# Recognition of primosomal replication protein N by a helical minibinder

The target is primosomal replication protein N from Betaproteobacteria: MNKLVLQAEVVQIEPLRYTPAGIPLLSVVLRHVSEQVEAGMKRKVECEVNAVILGDLAKKNIPQGLEIGSHIQASGFLAKRSLKSTQLVMHINNIDHISD

The starting binder has 94 residues: SSLEEIRALGKEIFDANGNVKPDAEEKYASAAGKEKILEAFAEIVRMYKEAEENGEDPDIYEAAQMYGEYFYVNVLGGDPEELEKFVDDYLAAQ

Predicted starting complex, target first:
């Protein structure tokens, strides 16, 4: 199983681009803030996650109001940025907007 | 150029929605076809590395690797260990 669900704010979004094969792609940066209990300690967690959206979902999200400042619940999976890379990227396959 | 060749190959295999075209498996199922896919995949990995080294955004090459790996492994039944070895050899020869 490789599934990630993250509640976050969109803090960066690049213009729609295309892979060499012509598949639409959006690159976003998600900022997550939460409070977690770890080893009996309560701590604030803050991180930024690089994410990509591919295919029809990439085309739909601009018309559906995905923009900087959007609060979303993103679902997807983690993958390496390249063969042999130690860097990860989140591939988003579902977005739900969170009401303010 | 190698990018133009990869674009042409990608358009033969994938439609604009990223779905595999009906005849793509048949076109590339032979040993020669599989080798062409391996070479294209390895070149995409090289282009990713070049983009990263030049401070360029490599996301389009990351995505292309995912589609290339999917086609080689899941559609053509290629061995993921052979894919990795091929890429290693390809990059070492550069």
């Amino acid at each position: 199983m490789n599934k990630l669900v993250l509640q976050a704010e969109v803090v960066q979004i690049e213009p729609l681009r295309y892979t060499p094969a012509g598949i639409p792609l959006l690159s976003v940066v998600l900022r997550h803030v939460s409070e977690q209990v770890e080893a009996g300690m309560k701590r604030k967690v803050e991180c930024e996650v690089n994410a990509v959206i591919l295919g029809d979902l990439a085309k739909k999200n601009i018309p559906q109001g995905l923009e900087i400042g959007s609060h979303i619940q993103a679902s997807g999976f983690l993958a390496k940025r390249s063969l042999k890379s130690t860097q990860l990227v989140m591939h988003i396959n579902n977005i739900d907007h969170i009401s303010d | 150029s190698s990018l133009e060749e990869i674009r042409a190959l990608g358009k033969e295999i994938f439609d604009a929605n990223g779905n595999v075209k009906p005849d793509a498996e048949e076109k590339y199922a032979s040993a020669a076809g599989k080798e062409k896919i391996l070479e294209a995949f390895a070149e995409i990995v090289r282009m990713y590395k070049e983009a990263e080294e030049n401070g360029e955004d490599p996301d389009i090459y990351e995505a292309a690797q995912m589609y290339g790996e999917y086609f080689y492994v899941n559609v053509l039944g290629g061995d993921p260990e052979e894919l990795e070895k091929f890429v290693d050899d390809y990059l070492a020869a550069q």

The site spans several strands and two loops of the target. One loop presents the small, nonpolar P20 and A21, next to the hydroxyl of T19. The other runs from R81 to K84, with two positive charges flanking S82 and L83. The strands contribute a largely hydrophobic surface that includes I23, L54, F77 and H91. The binder lays helix 4 across this site, with support from helices 1, 3 and 5.

All structures and effects on binding are computed predictions, plausible but unmeasured. Each design is made from, and compared with, the best one so far, called the template.

## Q65E

Binder Q65, in helix 4, hydrogen-bonds to target S82 and the backbone of L83. Q65E turns its amide into a carboxylate. The predicted outcome is a loss of affinity. No reliable bound arrangement emerges, so contacts cannot explain the loss, and the starting binder remains the template.

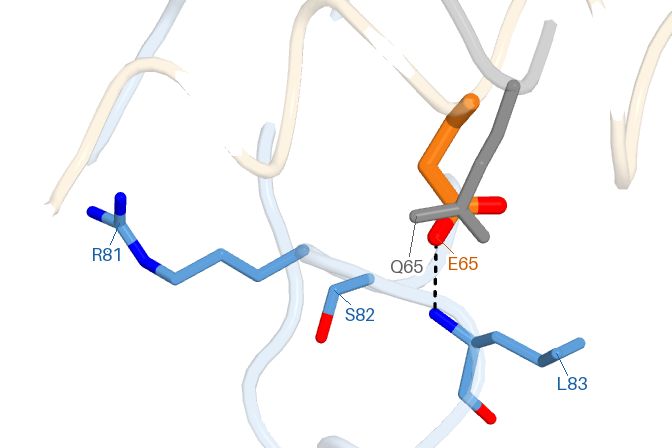
Q65E beside target R81, S82 and L83, with the old side chain gray, the new one orange and target residues blue. The close-ups each come from a single predicted structure, whose polar contacts are dashed; the text counts only contacts that most of the models share.

## D57Q

Binder loop residue D57 forms a salt bridge with target R17, and D57Q removes its charge. Relative to the template, the mutation weakens the modelled association. The binder's placement becomes uncertain, suggesting that the starting interface leans on this ion pair.

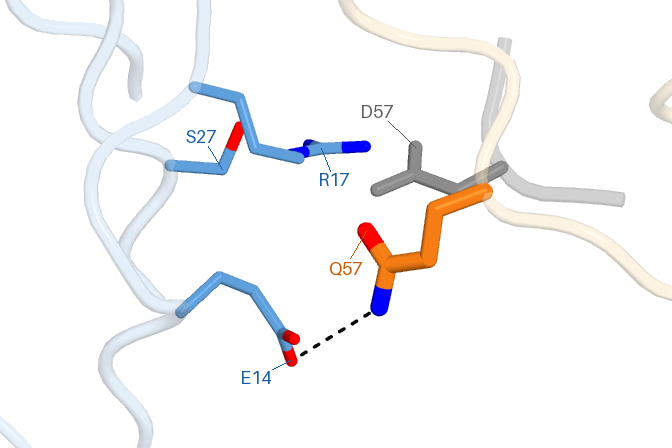
D57Q with target E14, R17 and S27.

## I60H and E62M

In binder helix 4, I60 rests on target T19, while E62 lies against target R81 and V89 and hydrogen-bonds to H91. For the variant with histidine and methionine in their places, the predicted strength of binding shrinks. The complex is poorly defined, and the cost cannot be assigned to either mutation alone.

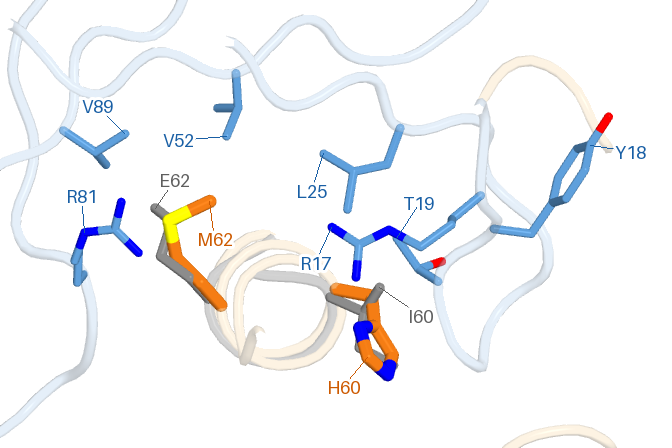
I60H and E62M amid target residues including T19, R81 and V89.

## Y48K

The ring of binder Y48, in helix 3, lies against target R81 and S82. Y48K substitutes a flexible cation, and the predicted outcome is lower affinity. No dependable pose is found. Repulsion from target R81 is one possible cause.

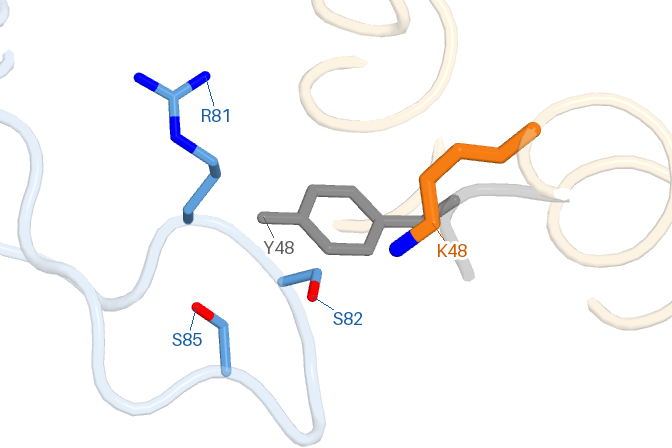
Y48K with target R81, S82 and S85.

## D88Q

Binder D88, in helix 5, pairs with target K84. Relative to the template, neutral glutamine here is expected to weaken the association. The docking is uncertain, perhaps because an amide cannot replace the attraction between opposite charges.

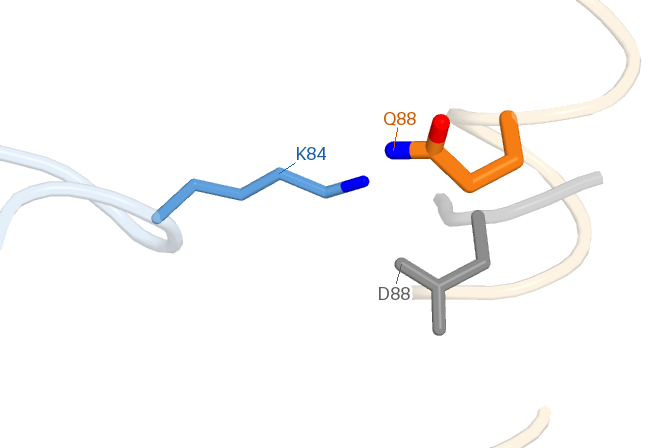
D88Q beside target K84.

## Y67W

Binder Y67, in helix 4, contacts target I23. For the variant with the larger tryptophan ring, computed binding strength falls. The binder finds no clear seat, and it may be that indole fits this surface less well than phenol.

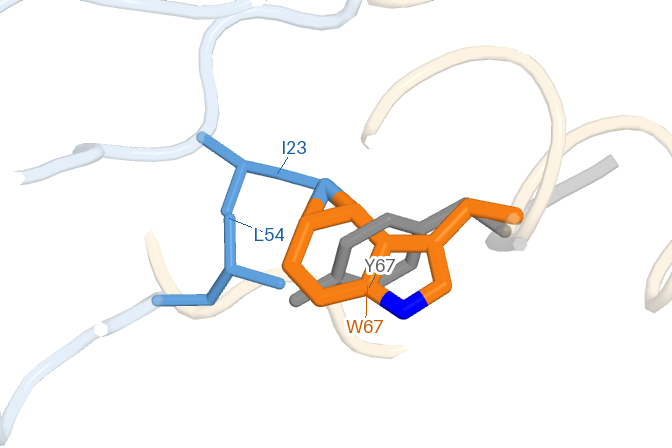
Y67W with target I23 and L54.

## Y48Q

Y48Q replaces the binder ring next to target R81 and S82 with a neutral amide. The prediction is a loss of affinity, with no well-defined complex. Since glutamine and lysine both do poorly, charge alone is an unlikely explanation, and this template may need nonpolar surface here.

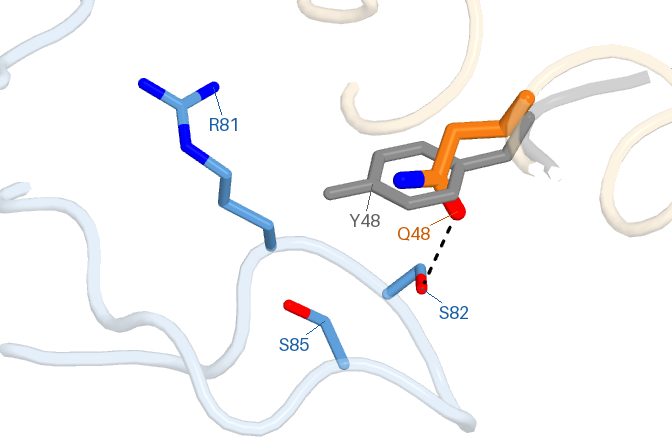
Y48Q with target R81, S82 and S85.

## A64D

Binder A64, in helix 4, only grazes target P20. A64D adds a carboxylate to this short side chain. Relative to the template, it greatly strengthens the predicted association.

D64 nestles against target T19 and A21, hydrogen-bonding to T19 and to the A21 backbone. Elsewhere, binder I6 gains contact with target P20 and A21, and binder F14 with target I23. Aspartate is well suited to accepting bonds from hydroxyls and backbone amides, and it probably anchors this loop so that nearby nonpolar groups can close around it. The A64D design becomes the template.

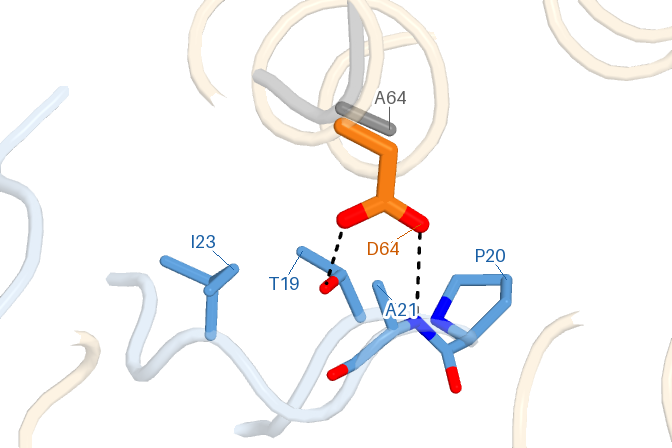
A64D with target T19, P20, A21 and I23.

## F14L

Binder F14 reaches from a loop to target I23. For the variant with the smaller leucine, modelled binding strength declines. L14 touches target A21 and I23, and binder Y61 meets target P20, but binder Y67 leaves target L54 and binder E52 loses its hydrogen bond to target Q87. The aromatic ring may help set the binder's overall position. F14 stays.

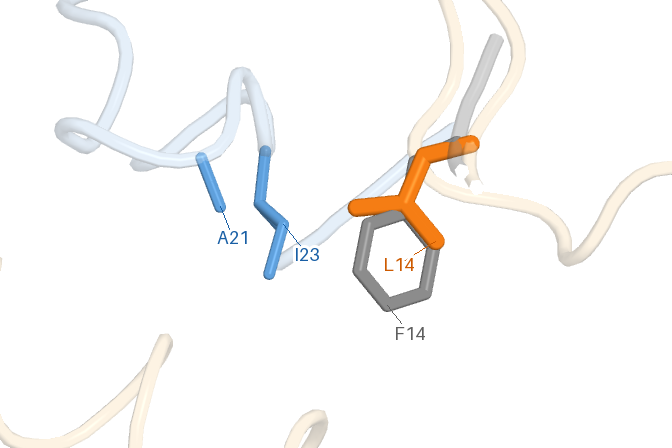
F14L with target A21 and I23.

## N17D

In the template, binder loop residue N17 hydrogen-bonds to target D56 and K59. N17D makes it acidic, and the predicted outcome is essentially unchanged affinity. D17 forms salt bridges with target K59 and K60 and a backbone hydrogen bond with D56, while binder I60 loses contact with target L25. Desolvation and the nearby negative charge of target D56 may offset the new ion pairs. The mutation is not kept.

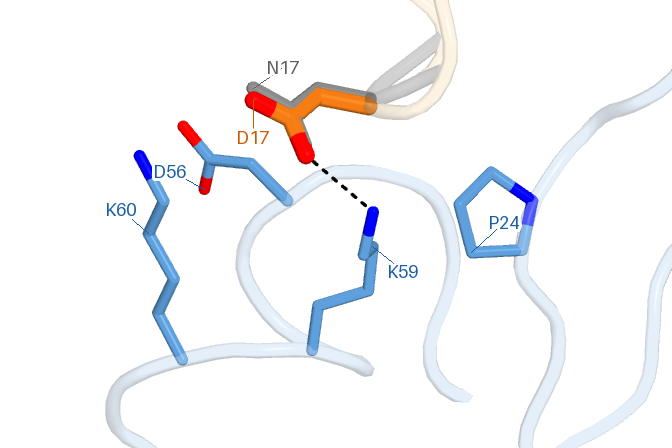
N17D with target P24, D56, K59 and K60.

## E52D

Binder E52, in helix 3, hydrogen-bonds to target Q87. E52D shortens it by one methylene. Relative to the template, this greatly weakens the computed association. D52 makes no lasting target contact, binder I60 parts from target R17, and binder E62 loses its salt bridge to target R81. Reach appears to matter in this template, with effects that spread into helix 4.

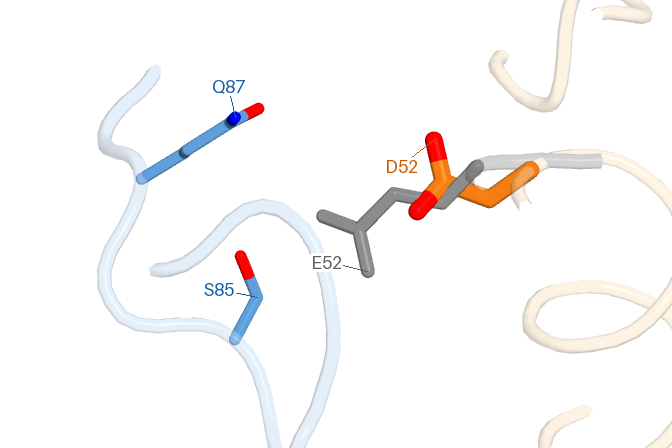
E52D with target S85 and Q87.

## Q65D

Binder Q65 still bonds to target S82 and the L83 backbone. For the variant with the shorter, charged aspartate, predicted binding strength drops. D65 has no stable partner, probably because it cannot reach the loop. Other contacts rearrange, with binder F14 moving from target I23 to A21. The template is unchanged.

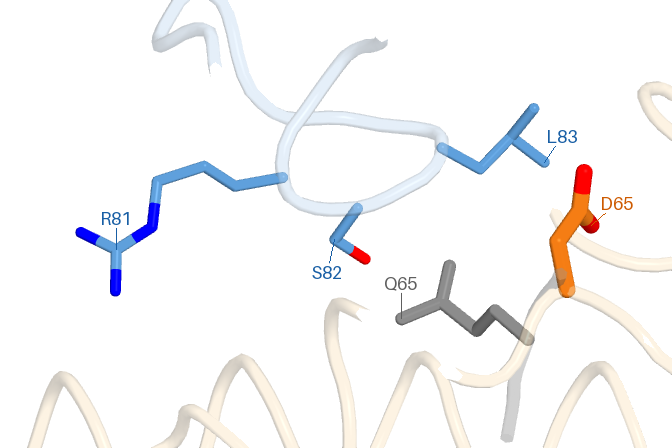
Q65D with target R81, S82 and L83.

## Q65E on the A64D template

Q65E puts a charge on the binder side chain that bonds to target S82 and L83, while preserving its length. The predicted outcome is a gain of affinity.

E65 retains both hydrogen bonds, and binder V45 gains contact with target K84, although binder N17 and I60 each give up an interaction. A carboxylate with enough reach plausibly suits this positively charged loop. The same mutation is unfavorable in the starting binder, which differs only at position 64, so its benefit seems to depend on D64 settling the pose. E65 is carried forward.

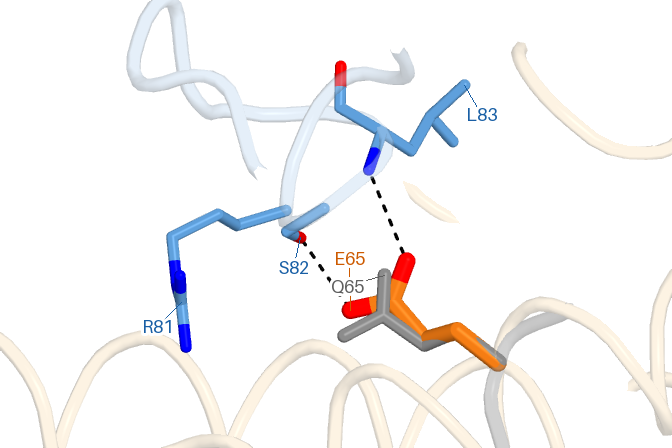
Q65E with target R81, S82 and L83.

## M66F

Binder M66, in helix 4, lies against target H91. M66F exchanges its flexible chain for a rigid ring. Relative to the template, the modelled association weakens. F66 sits by target A21 and I23 instead of H91, while binder F14 loses target I23 and binder A16 loses its bond to target K59. This template apparently cannot accommodate the ring without shifting, and M66 stays.

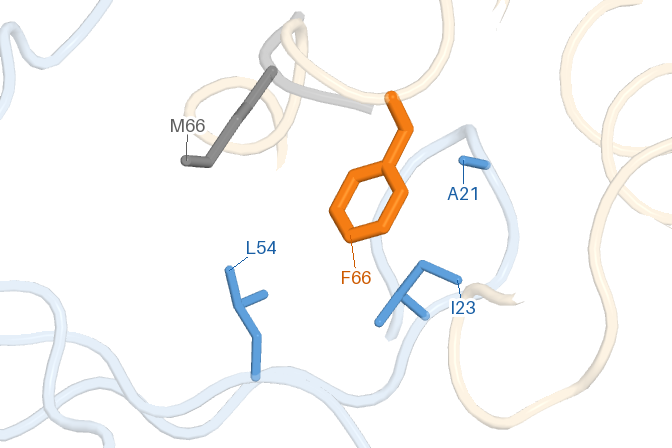
M66F with target A21, I23 and L54, the old binder laid onto the new pose.

## E65K

E65K reverses the charge of the binder residue bonded to target S82 and the L83 backbone. For this variant, the expected strength of binding shrinks. K65 merely brushes target L83, and binder Y48 moves from target R81 and S85 toward L83. Lysine's ammonium group cannot accept hydrogen bonds and faces a positive loop, and both features probably count against it.

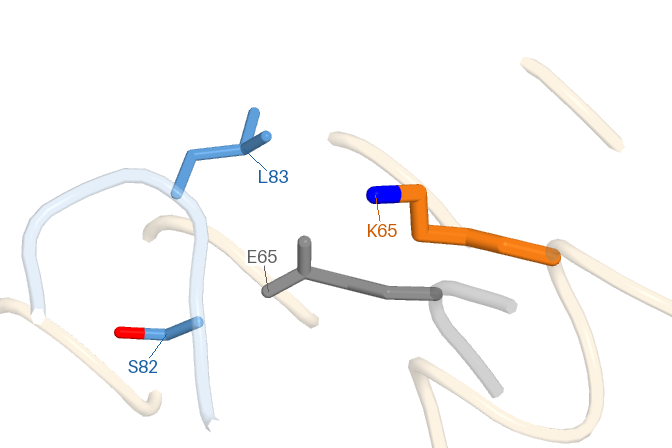
E65K with target S82 and L83.

## Y48V and D59V

Binder Y48 contacts target R81, S82 and S85. Binder D59, in helix 4, hydrogen-bonds to target S27, touches V52 and pairs with R81. Both become valine, and the predicted outcome is higher affinity.

V48 scarcely reaches target S82, V59 rests on target L25, and binder Y61 gains contact with target P20. The links from binder V45, E52 and D57 to target K84, Q87 and R17, respectively, disappear. Nonpolar packing may outweigh polar contacts that are costly to desolvate, but neither mutation can be credited separately. Both enter the template.

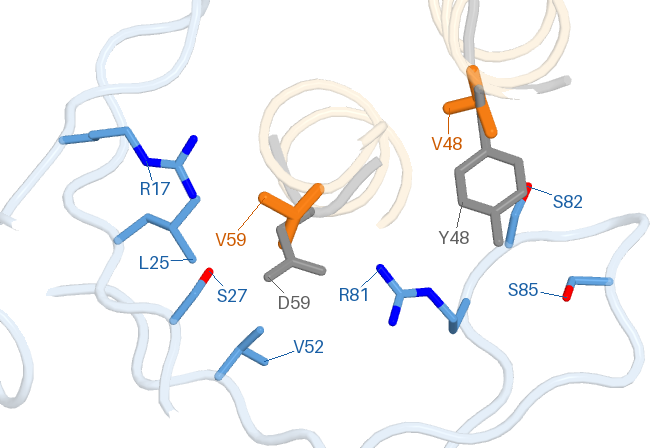
Y48V and D59V amid target residues including L25, S27, R81 and S82.

## M66F on the Y48V and D59V template

Binder M66 now touches target L54 as well as H91. Relative to this template, M66F strengthens the predicted association. F66 lies against target F77 and H91, and the other contacts hold. The two valine mutations may have seated helix 4 so that the ring can join these aromatic partners, which it misses in the earlier M66F design. F66 is carried forward.

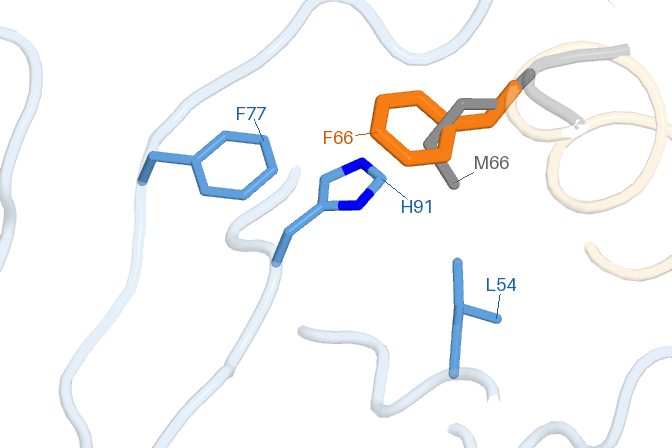
M66F with target L54, F77 and H91.

## F41V

Binder F41, in helix 3, makes only glancing contact with target L83. For the variant with the much smaller valine, computed binding strength falls sharply, and no convincing complex remains. So slight a contact does not explain the loss. The ring may instead support the binder's own helical packing, and it is retained.

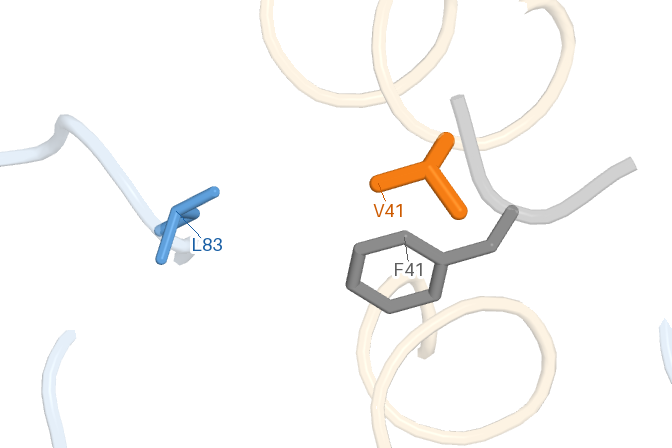
F41V beside target L83.

## A16E

Binder loop residue A16 hydrogen-bonds through its backbone to target K59. A16E adds an acidic side chain, and the prediction is about the same affinity. The backbone bond persists, with no salt bridge added. Binder I60 gains target R17, while binder N17 loses a bond to target D56. A main-chain contact is probably indifferent to this substitution, and the template keeps alanine.

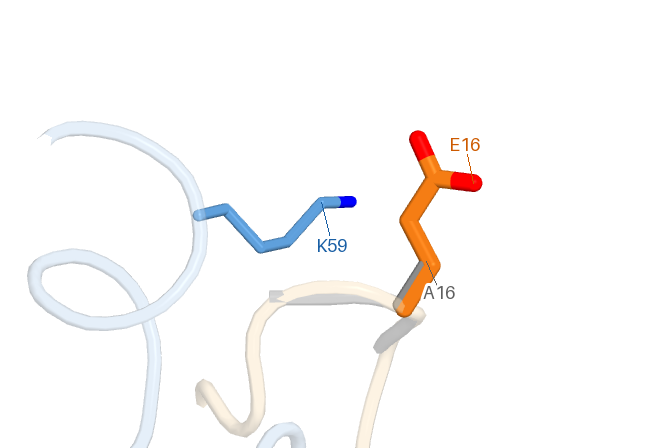
A16E beside target K59.

## The final design

The best design carries Y48V, D59V, A64D, Q65E and M66F, and is predicted to bind far better than the starting binder, with a confidently modelled interface.

Its sequence is: SSLEEIRALGKEIFDANGNVKPDAEEKYASAAGKEKILEAFAEIVRMVKEAEENGEDPVIYEADEFYGEYFYVNVLGGDPEELEKFVDDYLAAQ

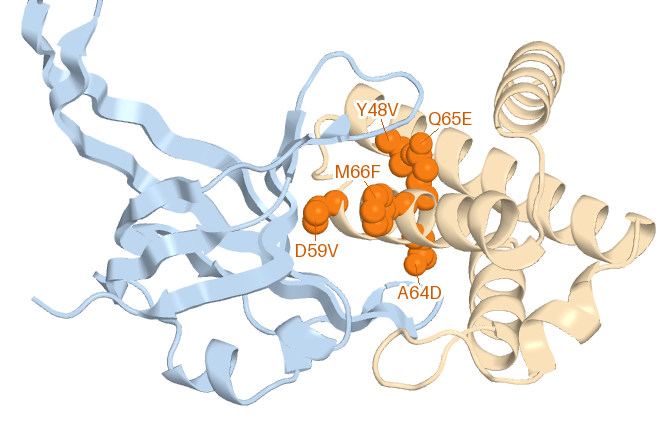
The final complex, with the target pale blue, the binder pale orange and side chains that differ from the start as orange spheres.

## What this target wants from a binder

The predictions favor a helix that grips both target loops through carboxylates. Binder position 64 takes aspartate, which bonds to target T19 and the A21 backbone. With that in place, position 65 prefers glutamate, which reaches target S82 and the L83 backbone.

Around these anchors, the predictions favor nonpolar packing: binder V59 (introduced together with V48) and I60 on target L25, binder F14 and Y67 on target I23, and, once the valines are present, binder F66 on target F77 and H91. They also favor retaining the bulky binder F41 and an acid at position 88 opposite target K84. Extra acids at binder positions 16 and 17 bring no clear predicted benefit.

The substitutions to avoid, in the templates where they are modelled, include short or positive side chains at 65, smaller ones at 14, 41 and 52, tryptophan at 67, glutamine at 57 or 88, and lysine or glutamine at 48. Such preferences depend on context, since Q65E and M66F each lower predicted affinity in one template and raise it in another.